Side-chain replacements in a minibinder against a DUF72 protein

The target was a DUF72 domain-containing protein from Bacteroidota.

Target sequence: MDFGKLSKFDVGRVDFTLLQDNTFNLEVLDGTQKTKPKVWIGCPIWANKEWNGKIYPFTAKNQDYLSLYAKQFNTIELNVTHYQIPNEETIQRWVTETGNDFLFCPKFPQVISHDKQLQNAQELSQLFCNSILSLGDRLGSSFLQLAPQFGPRQLPILEKYIQTIPQQLKFSVEFRNEDWFKNPTIWQNTLQMLKSYQVGTVITDVAGRRDVCHQSLSTTTAMIRWVGNEHPSDYKRIDEWVQRIKQWLDTGLEELYIFVHICENTIAPEMANYWIQELNLHCNLAINPPKFLPKIEQMSLF

Starting binder sequence: MTDDEIDEMADIFYSVQSLAGDYDADDLFKIAKRGLIHKGYDRFSEDELRELFDRFLAPELTRRELKRKLREIYDNF

Here is the predicted structure of the unmutated complex.
């Protein structure tokens, strides 16, 4: 993930204070805390050899990684679907290697979102939707990342595209063009359109683009793509998010997806663990944290 | 290459590992190459892109070690 990345020197100068909660959220959240909100936290990969001896056995091999990952996390941001619509054999392997509680959250194909910019994409969209719907109960919320040049002038194109998506396919839209956020009337109209189709928003927390961290909900499902920098500010950023999430849960949020992005991925389990611990403590949740192996095998005798 | 470009390539290369076992290495590379070409990495030859692909997936270097080496090789590319 390269969008909005900054050097560690430049990260130290960023004001990470979350934007104010969008007042539109009062039209989405009904003010009543739900009794069993659902929370999913995961990473954008499962194949990481640097997790051997950490959350995977030292002997783990590439063919083991998905099943091992699914014992540690309850969701994955599935990015390969951006580059390849998976075939039935691949879908069946993913289902077989994961448990019933595990959700795949696919990214829409690059050909649809970027090459075609949602135009003349109905046939490809049907192929994609049919493929990922075959995940059955393992399909979580998908997401459509719009191209950087896809701006508010293309709002009618976005609405027409949404109308072609099967209603049983749950998804959220990630906005990247700056002009969506510069005019509050344009942004509010966009949120209203998404709400009318029960399509969510993606909130992206990244150092170099604070506008995409917009704090706006169009449904009772929040999807957060959080980008850490391996910097001390990461913990304070999570602390503020947990307070915002508590506010949303207290007022009617039903579902929450958090995808922990760390450039090197080595410490993604530790950062996800910090997210989980703070959410459990402050939001009265019971998310299972990743299980770390004892460090005895890594220690030399003194 | 910039650290952002290296990270973008790495993200694509590692995402296609989700298809390992169902696709052979040549097909995985072809899938990754389509993503890279779309992102403007067609300034690299196919042989250069394949070398990068193989290096990212090789077990010998950590991602940080590989990024440092690629910065040295492609400093002005």
């Amino acid at each position: 993930m390269d969008f909005g990345k900054l050097s560690k020197f430049d990260v130290g100068r960023v004001d990470f204070t979350l934007l104010q909660d969008n007042t539109f959220n009062l039209e989405v959240l009904d003010g009543t805390q739900k009794t069993k909100p659902k929370v999913w936290i995961g990473c954008p990969i499962w194949a990481n050899k640097e997790w051997n001896g950490k959350i995977y056995p030292f002997t783990a091999k590439n063919q083991d990684y998905l099943s091992l990952y699914a014992k540690q996390f309850n969701t994955i941001e599935l990015n390969v679907t951006h580059y390849q619509i998976p075939n039935e054999e691949t879908i069946q392997r993913w289902v077989t290697e994961t448990g019933n509680d595990f959700l795949f959250c696919p990214k829409f194909p690059q050909v649809i979102s970027h090459d075609k910019q949602l135009q003349n994409a109905q046939e490809l969209s049907q192929l994609f939707c049919n493929s990922i719907l075959s995940l059955g109960d393992r399909l979580g919320s998908s997401f459509l990342q719009l191209a950087p040049q896809f701006g508010p002038r293309q709002l009618p194109i976005l609405e027409k595209y949404i109308q072609t998506i099967p209603q049983q396919l749950k998804f959220s839209v990630e906005f990247r063009n700056e002009d969506w956020f510069k005019n509050p009337t344009i942004w509010q109209n966009t949120l209203q359109m998404l709400k009318s189709y029960q399509v969510g928003t993606v909130i992206t927390d990244v150092a170099g683009r604070r506008d995409v961290c917009h704090q706006s909900l169009s449904t009772t499902t929040a999807m957060i793509r959080w980008v850490g920098n391996e910097h001390p500010s990461d913990y304070k950023r999570i602390d503020e998010w947990v307070q915002r999430i508590k506010q949303w849960l207290d007022t009617g949020l039903e579902e929450l997806y958090i995808f922990v992005h760390i450039c090197e991925n080595t410490i993604a389990p530790e950062m996800a663990n910090y997210w989980i611990q703070e959410l459990n403590l402050h939001c009265n949740l019971a998310i299972n944290p990743p299980k770390f192996l004892p460090k005895i095998e890594q220690m030399s005798l003194f | 290459m910039t650290d952002d470009e290296i990270d973008e390539m790495a993200d694509i290369f590692y995402s296609v590992q989700s298809l390992a076992g169902d696709y052979d290495a040549d097909d995985l590379f072809k899938i990754a190459k389509r993503g890279l070409i779309h992102k403007g990495y067609d300034r690299f030859s196919e042989d250069e892109l394949r070398e990068l692909f193989d290096r990212f997936l090789a077990p010998e270097l950590t991602r940080r070690e590989l990024k440092r080496k690629l910065r040295e090789i492609y400093d002005n590319f």

All structures and binding effects described here were inferred by computation, not observed.

Variant 1. With A to M at position 20, in the loop after the binder's first helix, predicted binding went up relative to the starting design. A20 had offered only a backbone hydrogen bond to target R93. Methionine kept that bond and also lay against target N62, suggesting that its long, flexible side chain reached surface that alanine could not. Elsewhere, binder Y14 gained contact with target I45, and the backbone of binder L57 bonded to N62. This variant became the reference.

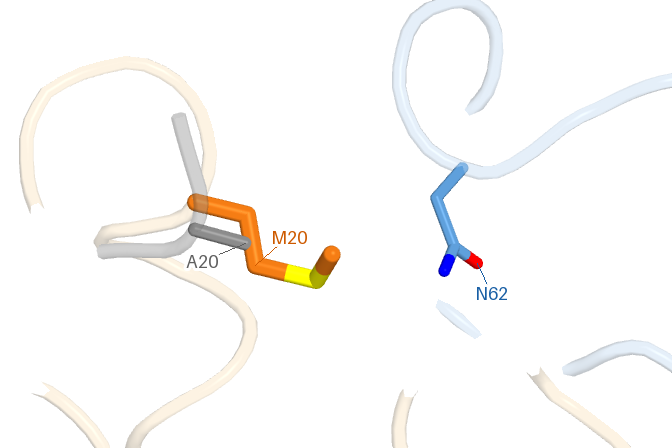
A to M at position 20 beside target N62, with the old side chain gray, the new one orange and the target blue. Dashes in these pictures mark polar contacts in a single prediction; some don't hold up in repeat predictions, and the text doesn't count them.

Variant 2. Adding D to G at position 4, D to S at position 7 and V to A at position 16, all in helix 1, was expected to make binding much weaker. None of the three had been closely packed against the target, and S7 even removed a repulsion with target D2. Binder S15 lost contact with target N79, and binder R63 its backbone bond to target E50. Glycine and serine may have destabilized the helix, but the local contacts hardly explained so large a loss. The reference was retained.

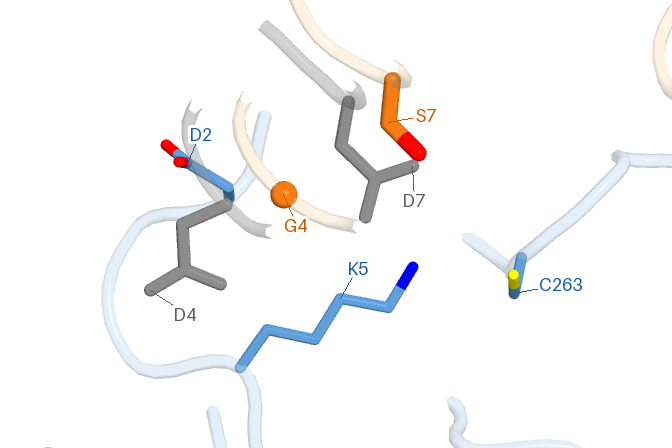
D to S at position 7 and D to G at position 4, with target D2, K5 and C263.

Variant 3. With S to A at position 18, near the end of helix 1, the computed affinity stayed about where it was. Like serine, alanine rested against target W46 and V80 and bonded through its backbone to target R93 and W94. The hydroxyl group therefore appeared dispensable. The replacement was not adopted here.

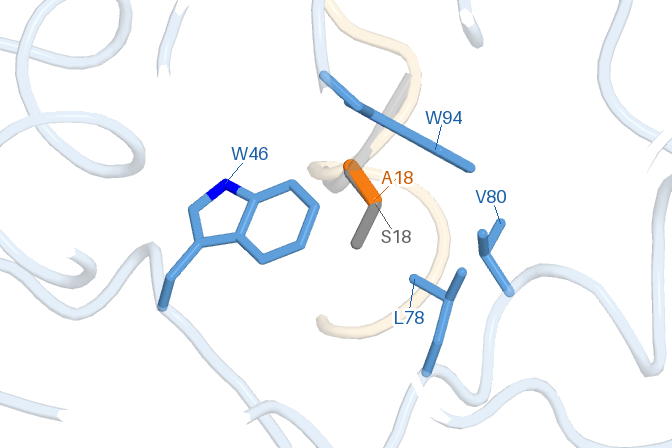
S to A at position 18, with target W46, L78, V80 and W94.

Variant 4. In terms of predicted binding, combining S to A at position 18, L to N at position 19 and R to K at position 64 was a large step backward. The variant could not be placed reliably on the target, so its contacts were unknown. In the reference, L19 of helix 1 lay against target V80 and Q84, whereas R64 of helix 4 only grazed target E264. Since A18 alone had been neutral, suspicion fell on the polar asparagine at a site that had held a hydrophobic leucine, although this was not tested separately. The reference stood.

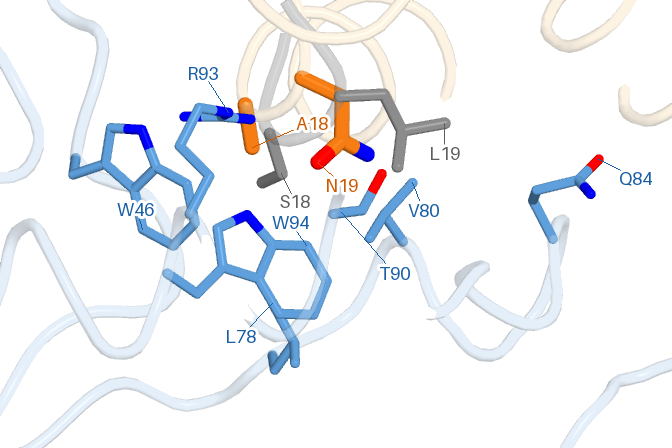
S to A at position 18 and L to N at position 19, laid onto the reference pose, with target W46, V80, Q84, R93 and W94.

Variant 5. Relative to the reference, S to L at position 15, G to L at position 35 and L to F at position 61 greatly weakened the modelled association. Again no trustworthy complex emerged. S15 of helix 1 had fitted against target N79, V80 and Y83, with G35 of helix 2 just within reach of Y83, while loop residue L61 had brushed target K49. Two leucines in place of small residues may have crowded the area around Y83. None of the replacements was kept.

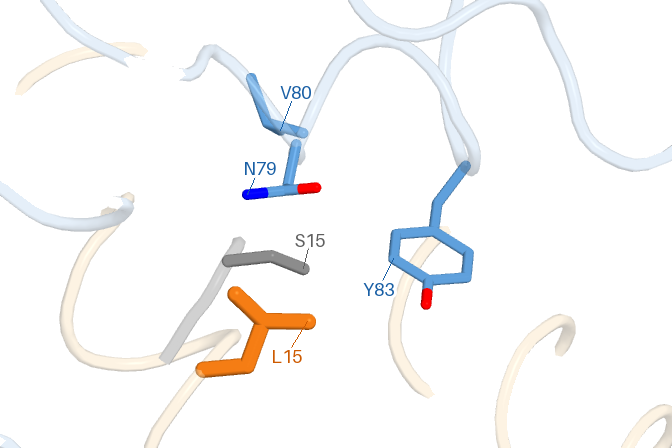
S to L at position 15, with target N79, V80 and Y83.

Variant 6. With D to E at position 4, S to A at position 18 and H to R at position 38, predicted binding went up. In helix 2, H38 had leaned on target Q110 and D115. The longer, positively charged arginine contacted target Q110 and V111 and formed a salt bridge with D115. Binder E4 settled against target D2 and K5 despite sharing the charge of D2, and A18 preserved the contacts of serine. The salt bridge was a plausible source of the gain, though its contribution was not isolated. All three replacements passed into the new reference.

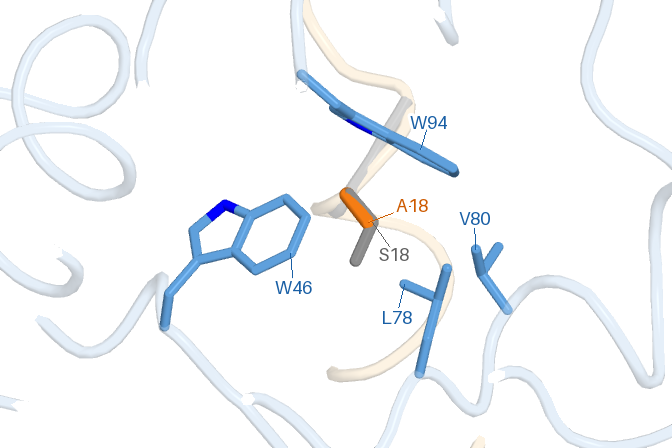
S to A at position 18, shown among target W46, L78, V80 and W94.

Variant 7. Adding Y to H at position 23, R to H at position 38 and R to H at position 63 was expected to make little difference to binding. Loop position 23 remained marginal. H38 traded the salt bridge with target D115 for a hydrogen bond and lost target V111. In helix 4, H63 kept the bonds to target E50 and C263 and the contact with E264, and also reached N265. Either the changes offset one another or arginine at position 38 mattered less than variant 6 had suggested. The reference was unchanged.

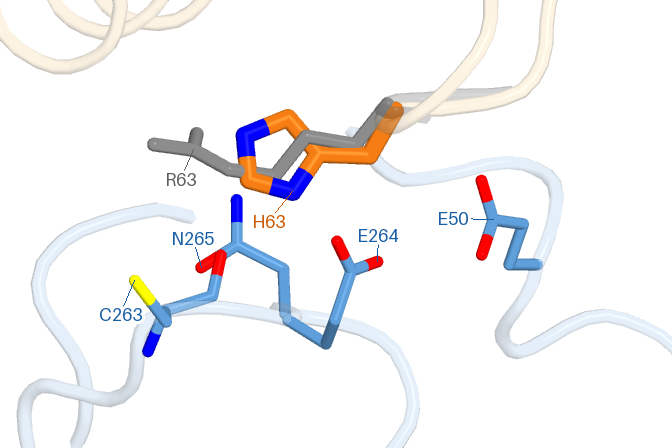
R to H at position 63, with target E50, C263, E264 and N265.

Variant 8. With A to V at position 18 and R to K at position 38, the computed affinity fell sharply. V18 still met target W46 and V80 but lost the backbone bond to W94, and neighbouring binder Q17 lost its bond to the backbone of target A47. K38 retained the salt bridge to target D115 without arginine's packing against Q110 and V111. Branched valine was possibly too bulky for a site that accepted serine and alanine, but either replacement could have contributed. Both were discarded.

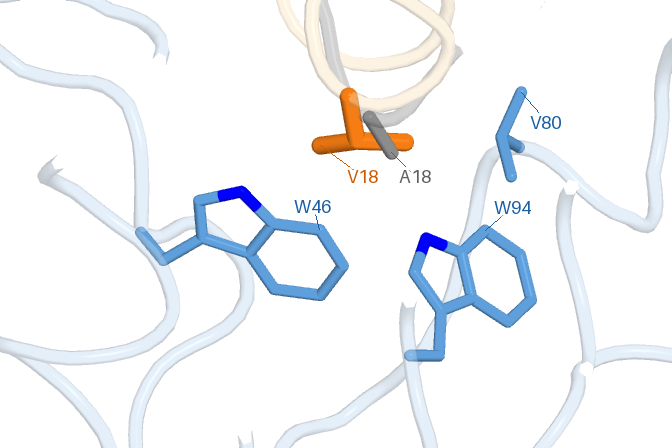
A to V at position 18, with target W46, V80 and W94.

Variant 9. For modelled binding, the combination of E to Y at position 4, D to W at position 7 and Y to V at position 23 was a major setback. The new aromatic rings in helix 1 found partners, Y4 in target D2 and F3, and W7 in target C263, and the repulsion between binder D7 and target E264 disappeared. However, V23 made no lasting contact where tyrosine had skimmed a target loop, and the bonds from binder Q17 to target A47 and from binder M20 to target R93 were lost. Added bulk at one end of the helix may have unseated the other. The reference was retained.

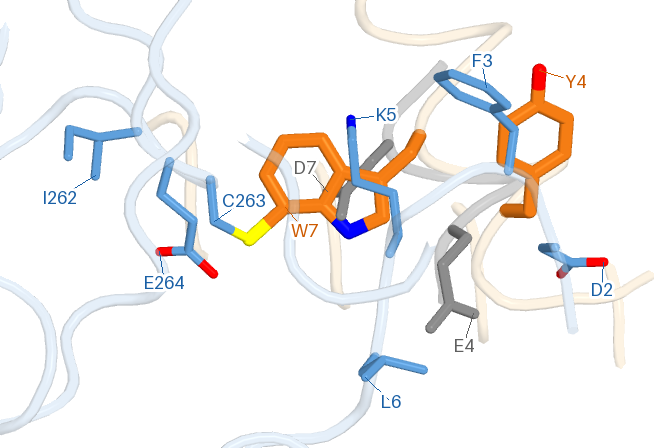
E to Y at position 4 and D to W at position 7, with target D2, F3, K5, C263 and E264.

Variant 10. Relative to the reference, Q to I at position 17 and L to G at position 57 strongly weakened the predicted association. I17 still lay against target A47, but its hydrocarbon side chain could not reproduce glutamine's hydrogen bond to the backbone there. G57 gave up a slight contact with target N62 and may also have loosened helix 3, since glycine is a poor helix former. The two effects could not be separated, and neither replacement was kept.

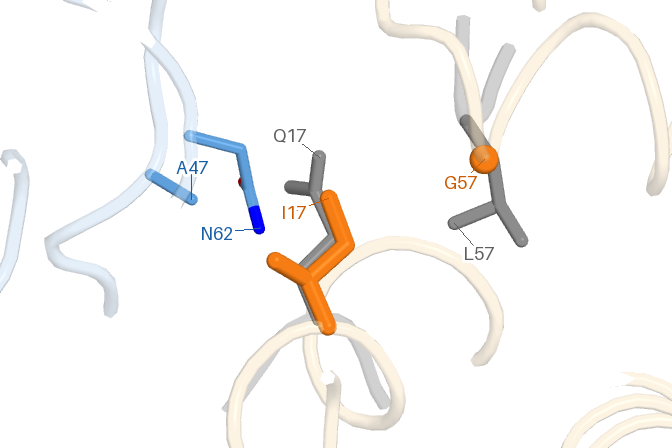
Q to I at position 17 and L to G at position 57, with target A47 and N62.

Variant 11. With E to Y at position 5, S to L at position 15 and M to F at position 20, computed binding went down steeply. Y5, early in helix 1, found no stable partner, and F20 repeated the contacts of methionine. L15 pressed against target Y83 as well as N79 and V80. Meanwhile binder D7 approached the like-charged target D2, binder E4 left target K5, and binder R63 lost its bond to target E50. Both variants containing L15 had fared badly, which suggested, without proving, that this site had room only for a small residue. The reference stood.

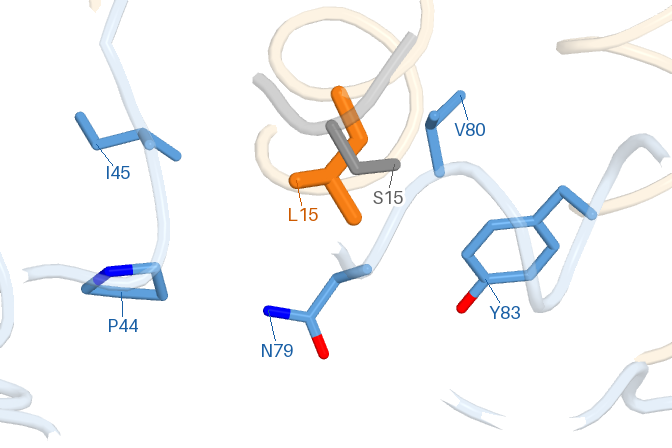
S to L at position 15, with target P44, I45, N79, V80 and Y83.

Variant 12. Adding K to A at position 39 and P to G at position 59 was expected to make binding tighter. K39 of helix 2 had only skirted target H82, Y83 and Q110, and alanine retained a light touch on Q110. In the loop before helix 4, P59 had rested against target K49, whereas G59 bonded to it through the backbone, taking over that role from binder E60. The gain may have come from a more adaptable loop, from removing a long charged side chain with no firm partner on the target, or from both. This variant became the reference.

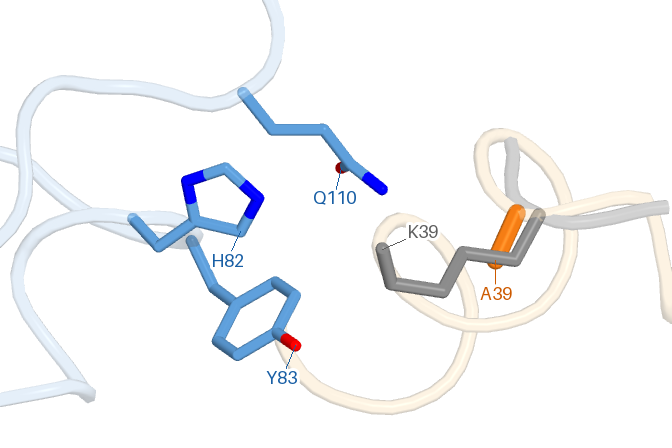
K to A at position 39, with target H82, Y83 and Q110.

Variant 13. With Y to K at position 23 and R to K at position 38, the predicted affinity fell. Y23 had been resting against target N87, while K23 lay against target Q84 instead, and binder S15 lost contact with target V80. This time K38 preserved both the packing and the salt bridge of arginine. The contacts thus pointed toward the lost aromatic ring, although K38 had also been part of the decline in variant 8 and could not be cleared. Neither replacement was adopted.

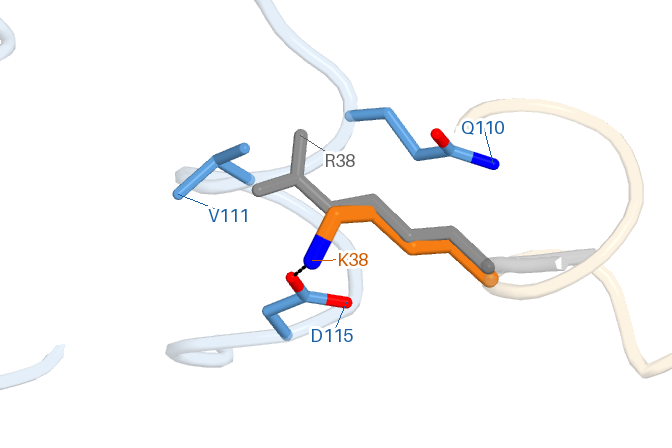
R to K at position 38, with target Q110, V111 and D115.

Variant 14. In terms of computed binding, E to K at position 4 was neither a clear gain nor a clear loss. Glutamate had contacted target F3 and K5, and lysine contacted target G4 and K5. Tolerance of a full charge reversal implied that charge mattered little at this position near the start of helix 1. The reference kept E4.

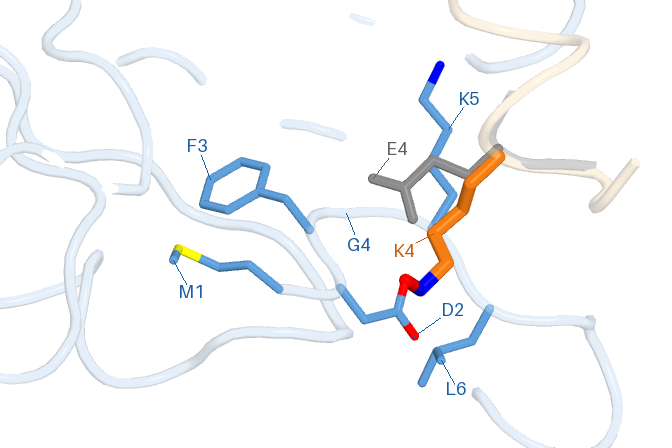
E to K at position 4, with target residues M1 through L6.

Variant 15. Relative to the reference, R to P at position 64 did not appreciably alter the modelled association. Both residues merely grazed target E264, although neighbouring binder R63 lost its backbone bond to target E50. Proline was probably tolerated because it sat in the first turn of helix 4, where its missing amide hydrogen would cost little. The replacement was not carried forward.

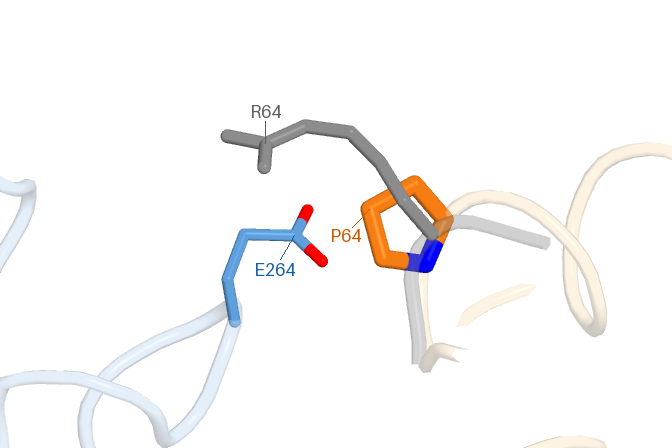
R to P at position 64, with target E264.

The best design overall was variant 12, which was predicted to bind far better than the starting binder. It carried D to E at position 4, S to A at position 18, A to M at position 20, H to R at position 38, K to A at position 39 and P to G at position 59.

Final binder sequence: MTDEEIDEMADIFYSVQALMGDYDADDLFKIAKRGLIRAGYDRFSEDELRELFDRFLAGELTRRELKRKLREIYDNF

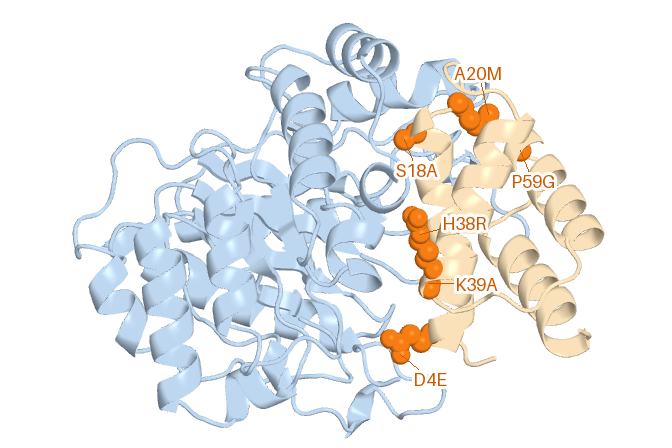
The whole final complex, with the target pale blue, the binder pale orange and side chains that differ from the start as orange spheres.

Taken together, the predictions favored a binder anchored by the end of helix 1 and the following loop. That meant a small residue at position 15 against target N79, V80 and Y83, a hydrogen-bonding glutamine at 17 for target A47, and alanine or serine at 18, with its backbone close to target R93 and W94. It also meant a hydrophobic leucine at 19 against target V80 and Q84, and a methionine at 20 reaching target N62, the only gain traced to a single replacement. Binder D22 paired with target R93, I12, I31 and R34 engaged target Y83, and K67 paired with target E264, but these positions were never varied.

Around this core, the predictions favored an aromatic residue at 23, arginine or perhaps histidine at 38 facing target D115, and alanine at 39 together with glycine at 59. They tolerated either charge at position 4 and proline at 64. They disfavored variants with extra bulk at 15 or 18, a polar residue at 19, a nonpolar one at 17, lysine at 38, glycine at helical positions 4 or 57, or large aromatic residues at 4 and 7, although each of these cautions rested on replacements made in combination.